Side-chain replacements in a minibinder for a WXG100 protein

The starting design was a 68-residue minibinder with two helices joined by a loop. It lay along the helices of its target, a WXG100 family type VII secretion target protein from Mycobacteriaceae. All structures and effects on binding described here were computed, so they are plausible estimates and not measurements.

Target sequence: MTVSLTQAEAEAKIEQITSARDQAVQKLNQIEDSQQQMLQASWQGTSAGNYGRIAQAQREEFDHLIATLNNVVEKGSEHIRSVANLDQG

Starting design: MRRLRREVRQLIAAPKRVYAEIKRGREELQALGRNGASSKLKVRPLRQFESDSLDTIAFLKIILKALN

The two are predicted to dock like this:
Amino acid sequence: MTVSLTQAEAEAKIEQITSARDQAVQKLNQIEDSQQQMLQASWQGTSAGNYGRIAQAQREEFDHLIATLNNVVEKGSEHIRSVANLDQG
Amino acid sequence: MRRLRREVRQLIAAPKRVYAEIKRGREELQALGRNGASSKLKVRPLRQFESDSLDTIAFLKIILKALN
């Protein structure tokens, strides 16, 4: 018996990673919104200014994370389909 | 598939760093706030930050496991 993925199993795995990617992106967007809200609040002192600079750098890092994650999900979905015998009806 | 799993592991490092930095910053602000800061310090958005970072890590781990 050879372990393989059926078409239905492959689609379920692809849906799982796609859903997890979507939820991760939504959480990252919420983090960016929270950073923006905090930076717009009347936050005072050197620590607030320093944190604002750190938060801006983190947002740039998150943009790269989202782009990379989208590519990983695309490549992973292609791999999962290739492991599955997708020509089965 | 090793390459894709490695990329996901590397992606997890970023929200882990963000969580640690946010938590440290929140603790520093709470200590400063005890000294009578004049602005409204909103701790709840910072805790939401931390929660969202942990959720991101959890979702990335789901992807990592699915690629295994």
């Amino acid at each position: 018996m050879t372990v393989s993925l059926t078409q239905a199993e492959a689609e379920a795995k692809i849906e799982q990673i796609t859903s997890a990617r979507d939820q991760a992106v939504q959480k990252l967007n919420q983090i960016e919104d929270s950073q923006q809200q905090m930076l717009q609040a009347s936050w005072q002192g050197t620590s607030a200014g320093n944190y604002g600079r750190i938060a801006q750098a983190q947002r740039e890092e998150f943009d790269h994370l989202i782009a990379t994650l989208n590519n990983v999900v695309e490549k992973g979905s292609e791999h999962i389909r290739s492991v599955a015998n997708l020509d089965q009806g | 598939m090793r390459r894709l799993r490695r990329e996901v592991r590397q992606l997890i490092a970023a929200p882990k760093r963000v969580y640690a930095e946010i938590k440290r910053g929140r603790e520093e602000l709470q200590a400063l706030g005890r000294n009578g800061a004049s602005s409204k310090l909103k701790v709840r958005p910072l805790r939401q930050f931390e929660s969202d970072s942990l959720d991101t890590i959890a979702f990335l781990k789901i992807i990592l496991k699915a690629l295994n």

On the binder's first helix, L4, L11 and V18 followed the target from K75 back to Q58, while R17 formed a salt bridge with target E61. On the second, L46 and F49 covered the target around I31 and M38, D52 and D55 paired with target K27, and F59, I62 and I63 gathered around target A20. Each candidate was made from the working design, meaning the best so far, and compared with it. Replacements always refer to the binder.

The first candidate carried L46Y/F49M in the second helix, where L46 touched target M38 and F49 lay against target I31, S34, Q35 and M38. Here the pair raised predicted binding greatly, and this became the working design. Y46 and M49 kept the same partners, and binder D52 gained a hydrogen bond to target Q30. Flexible methionine may have fitted better than a rigid ring, or tyrosine may have covered target M38 more fully, but neither replacement was tested alone.

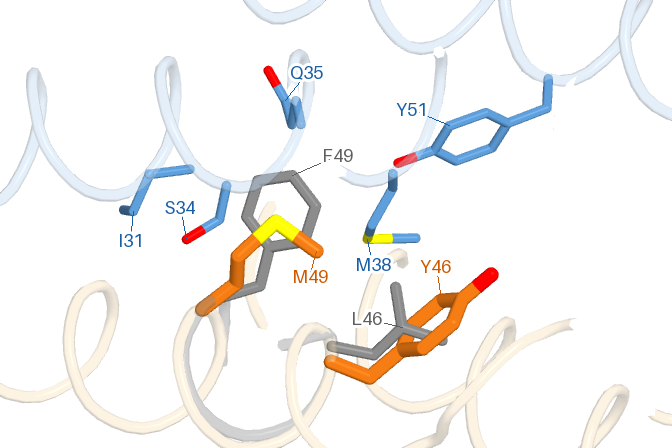
L46Y/F49M beside target I31, S34, Q35, M38 and Y51, with old side chains in gray, new ones in orange and target residues in blue. Only one of the repeated predictions is pictured each time, with dashes for its possible hydrogen bonds; the text goes by what most predictions agree on, which may be fewer bonds.

E21L/N68Y changed a first-helix glutamate that hydrogen-bonded to target Q58 and a terminal asparagine with no lasting contact. Relative to the working design, the pair seemed to disfavor complex formation in the prediction, and it was dropped. L21 met target Y51 and I54, Y68 found no regular partner, and the bond from binder D52 to target Q30 disappeared. Leucine's packing may not have repaid the lost hydrogen bonds, although Y68 could also have contributed.

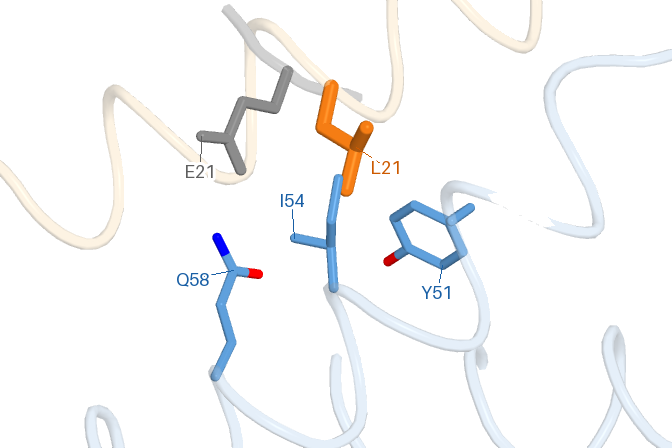
E21L with target Y51, I54 and Q58.

F59L replaced a second-helix ring that rested on target A20, Q23, A24 and K27. Modelled binding moved neither clearly up nor down, so F59 stayed. Leucine no longer reached target K27 but kept the other partners, suggesting that a smaller hydrophobic side chain was enough to cover the two alanines.

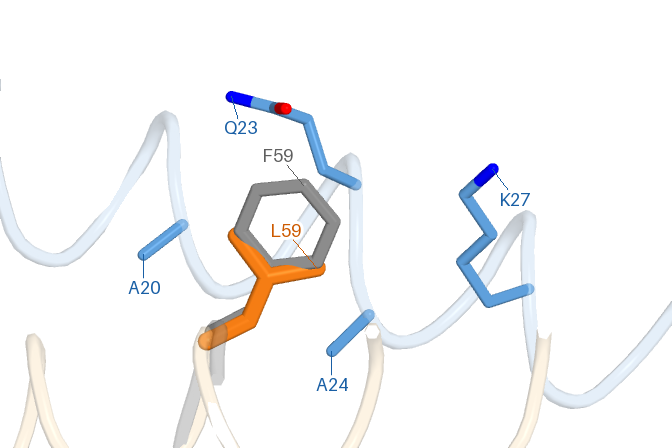
F59L with target A20, Q23, A24 and K27.

Next came A14M/R17Y in the first helix, where A14 touched target E61 and R17 paired with its charge. The pair made little difference to predicted binding and was not kept. M14 reached target F62 and L65, while Y17 had no consistent contact. New hydrophobic packing may have offset the lost salt bridge, or neither may have mattered much.

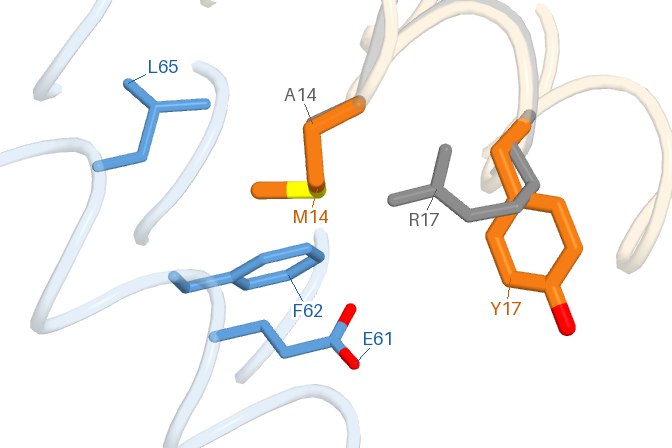
A14M/R17Y with target E61, F62 and L65.

L4P altered a leucine early in the first helix that sat against target V72 and K75. It made the candidate a poorer predicted binder than the working design, and L4 remained. Proline only grazed target V72, and although binder L67 picked up target G76, binder D52 lost its bond to target Q30. Proline has little reach and no backbone amide hydrogen, so it probably cost packing and may have unsettled the helix.

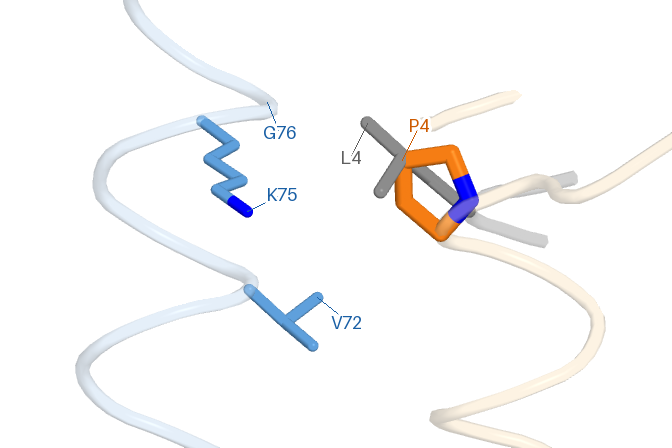
L4P with target V72, K75 and G76.

P15M changed a proline in the middle of the first helix that just brushed target L65. As a result, predicted affinity was gained, and M15 entered the working design. Methionine reached target L28, while binder A14 and R17 lost their contacts with target E61. The benefit could have come from the new packing or from a more regular helix once proline was gone.

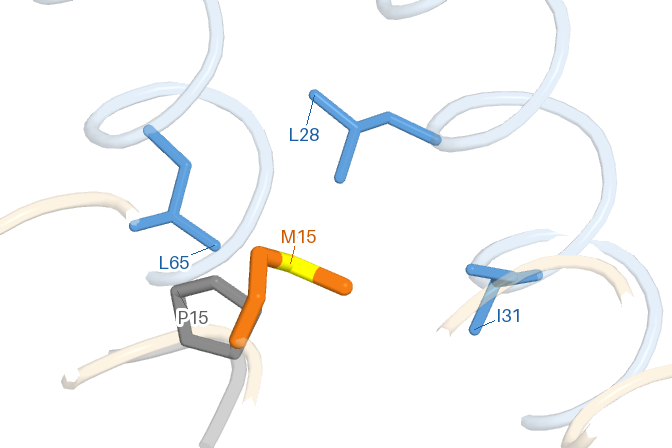
P15M with target L28, I31 and L65.

M15A then shortened that methionine, which lay against target L28. Here the replacement kept computed binding about steady, and M15 was retained. Alanine did about as well without any sustained target contact. The earlier gain therefore probably owed more to removing proline than to the reach of methionine.

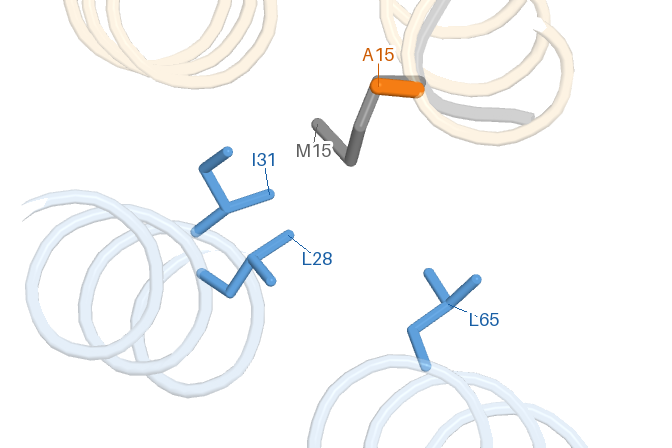
M15A with target L28, I31 and L65.

D52A/I63R affected two parts of the second helix. D52 had a salt bridge to target K27, a hydrogen bond to Q30 and contact with I31, while I63 nestled against target I17, A20 and R21. The pair was predicted to strongly disfavor complex formation and was discarded. The binder could not be placed reliably, so no new contacts could be read. Alanine removed a charge partner for target K27, and arginine would bring positive charge into a largely hydrophobic patch beside target R21. Either or both could have been responsible.

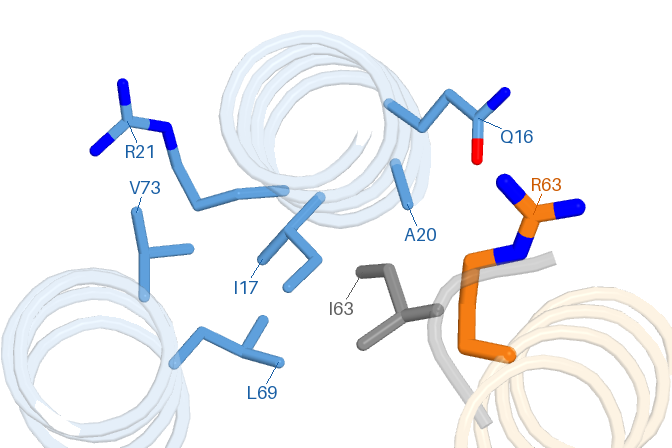
I63R with target Q16, I17, A20, R21, L69 and V73.

F59Y added a hydroxyl to the ring that at this stage touched target A20, Q23 and A24. Predicted binding showed no clear movement either way, and the working design stood. Tyrosine kept those same neighbors, so the site apparently accepted the hydroxyl without making use of it.

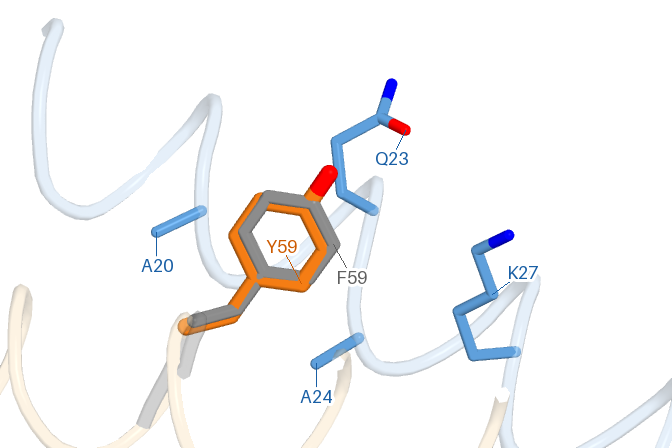
F59Y with target A20, Q23, A24 and K27.

T56N concerned a second-helix threonine in contact with target L28. It hurt modelled binding and was set aside. Asparagine met target A24 and K27 instead, and binder F59 lost touch with target A20. Threonine has a methyl group to offer a leucine, and the more polar asparagine was probably a poorer match for that surface.

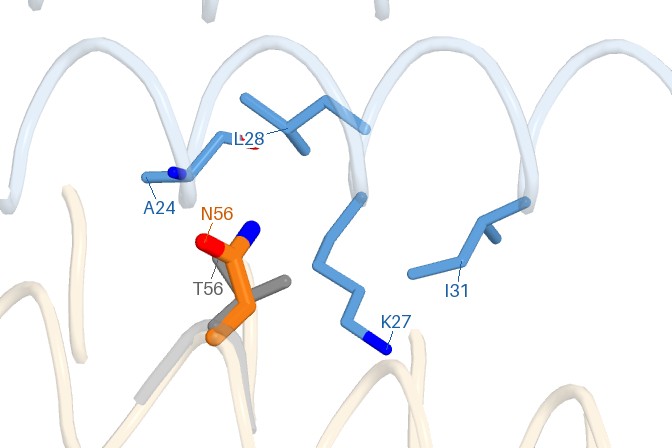
T56N with target A24, K27, L28 and I31.

P45L replaced a second-helix proline that leaned on target M38. It made the candidate a better predicted binder and was carried forward. Leucine spread across target S34, Q37 and M38. On the other helix, binder V8 gained target V72, and binder M15 gained target F62 and L65. A larger hydrophobic side chain and a more regular backbone may together have seated the whole binder more closely.

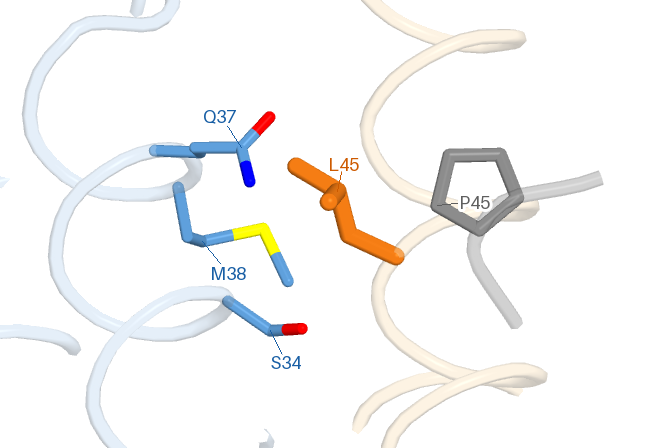
P45L with target S34, Q37 and M38.

F59I exchanged the ring lying over target A20, Q23, A24 and K27 for a branched side chain. Expected affinity was neither appreciably gained nor lost, and F59 stayed. Isoleucine held target A20, Q23 and A24, although binder I62 let go of target A20 and binder I63 of target R21. As with leucine and tyrosine, hydrophobic cover seemed to matter more here than exact shape.

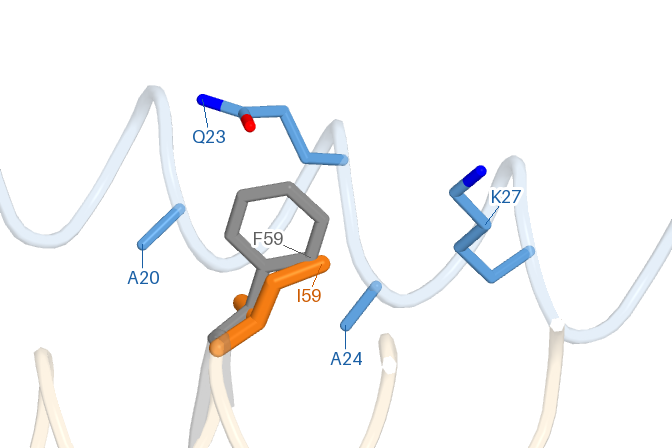
F59I with target A20, Q23, A24 and K27.

L11A trimmed a first-helix leucine set against target L65, T68 and L69. Here predicted binding held roughly steady, and the replacement was not adopted. Alanine scarcely reached target L65. Binder V18 and A66 gained contact with target Q58 and I17 respectively, while binder E7 and I63 lost target V72 and L69. A small shift may have compensated, but the contacts did not really explain why losing so much packing was tolerated.

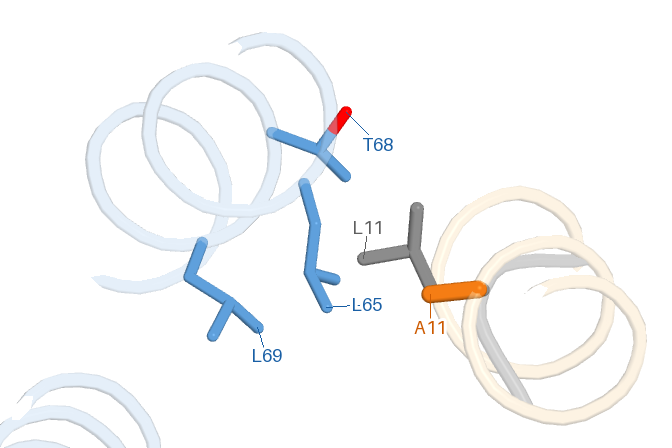
L11A with target L65, T68 and L69.

M1Q/R34Y changed two binder loop residues, of which M1 touched target H79 and R34 hydrogen-bonded to target Q44. The pair seemed to leave modelled complex formation essentially unaffected and was not kept. Q1 still met target H79, and Y34 rested against target Q44 without the hydrogen bond. These peripheral positions probably had room to accommodate different chemistry.

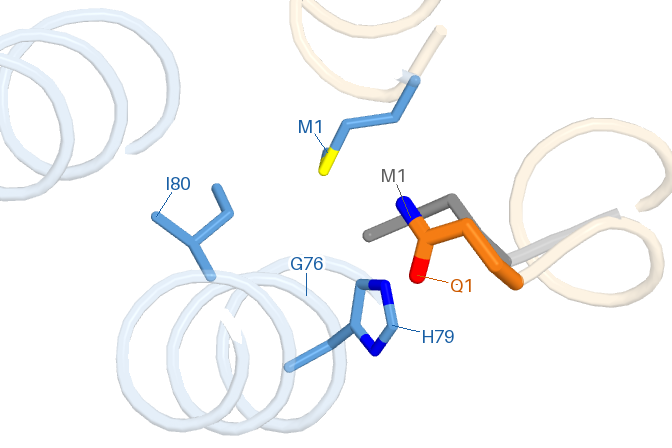
Binder M1Q with the target's own M1, G76, H79 and I80.

A66N enlarged an alanine near the end of the second helix that only skimmed target K13, Q16 and I17. Computed binding stayed about level with the working design, which kept A66. Asparagine settled against target Q16 and I17, while binder I62 lost target Q16, so contact may simply have passed from one residue to another.

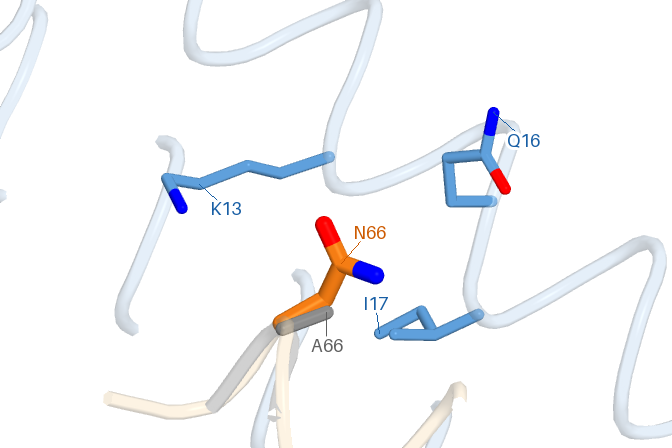
A66N with target K13, Q16 and I17.

Then came M49P, at a second-helix methionine that covered target I31, S34 and Q35. It hurt predicted binding, and M49 remained. Proline touched target S34 and M38, and the first helix lost the contacts of V8 with target V72 and of M15 with target F62 and L65. A short, helix-disrupting residue probably both uncovered target I31 and changed how the binder sat.

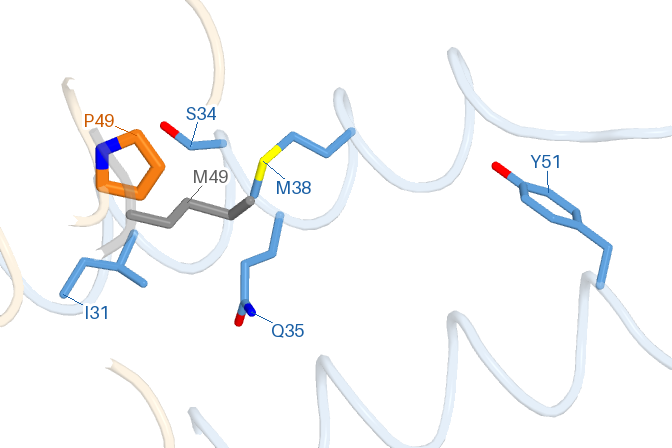
M49P with target I31, S34, Q35, M38 and Y51.

S53T added a methyl group to a second-helix serine in faint contact with target I31. It gave a roughly equivalent binder in the prediction and was not carried forward. Threonine touched target I31 just as lightly, so the extra methyl apparently found little to fill.

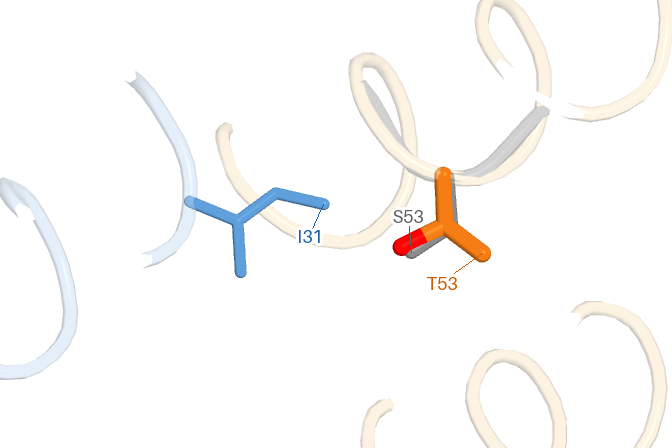
S53T with target I31.

L45M/M49L swapped two side chains a turn apart, with L45 on target S34, Q37 and M38 and M49 on target I31, S34 and Q35. As a result, predicted affinity was lost, and the working design was unchanged. M45 retained only target M38, whereas L49 kept its position's partners. Binder V8 again lost target V72, and binder M15 lost target F62 and L65. Because the composition was identical, the placement of branched and unbranched side chains probably mattered, though the loss could not be assigned to either position.

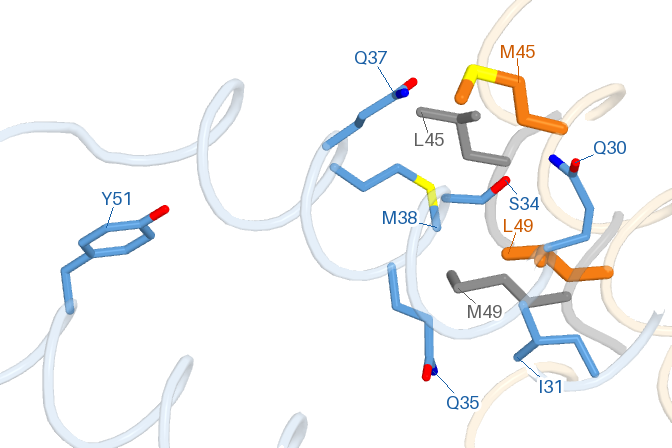
L45M/M49L with target Q30, I31, S34, Q35, Q37, M38 and Y51.

The best design of the series carried P15M/P45L/L46Y/F49M. Its predicted binding ranked far above that of the start, and its interface was modelled with confidence.

Final design: MRRLRREVRQLIAAMKRVYAEIKRGREELQALGRNGASSKLKVRLYRQMESDSLDTIAFLKIILKALN

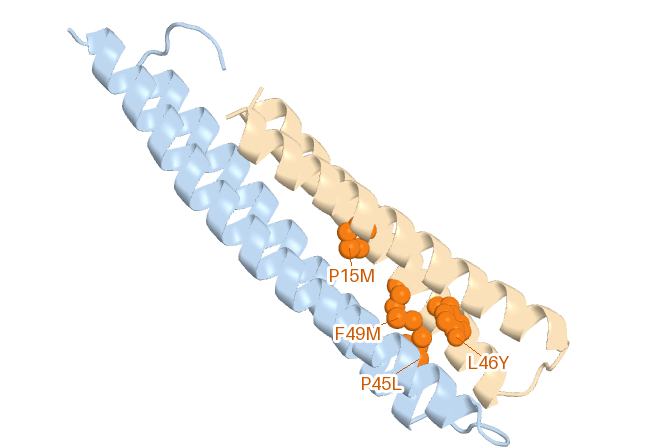
The whole final complex, with the target in pale blue, the binder in pale orange and the side chains that differ from the start as orange spheres.

Against this target, the predictions favored two helices with well-fitted, largely hydrophobic faces. The clearest preference lay opposite target I31 to M38, where binder L45, Y46 and M49 were the best combination tried. The predictions also favored keeping binder T56 against target L28 and binder L4 against target V72. They supported an acidic D52 beside target K27, a hydrophobic I63 near target I17 and A20, and a hydrogen-bonding E21 facing target Q58, although each of these was changed only as part of a pair.

Elsewhere the predictions were more permissive. Binder position 15 accepted either of two helix-friendly residues, methionine or alanine, position 59 accepted aromatic or aliphatic cover, and the replacements tried at 1, 11, 14, 17, 34, 53 and 66 made little net difference. What the predictions disfavored was proline at 4, 15, 45 or 49, asparagine at 56, the swap of 45 and 49, E21L combined with N68Y, and above all losing the acid at 52 while placing arginine at 63.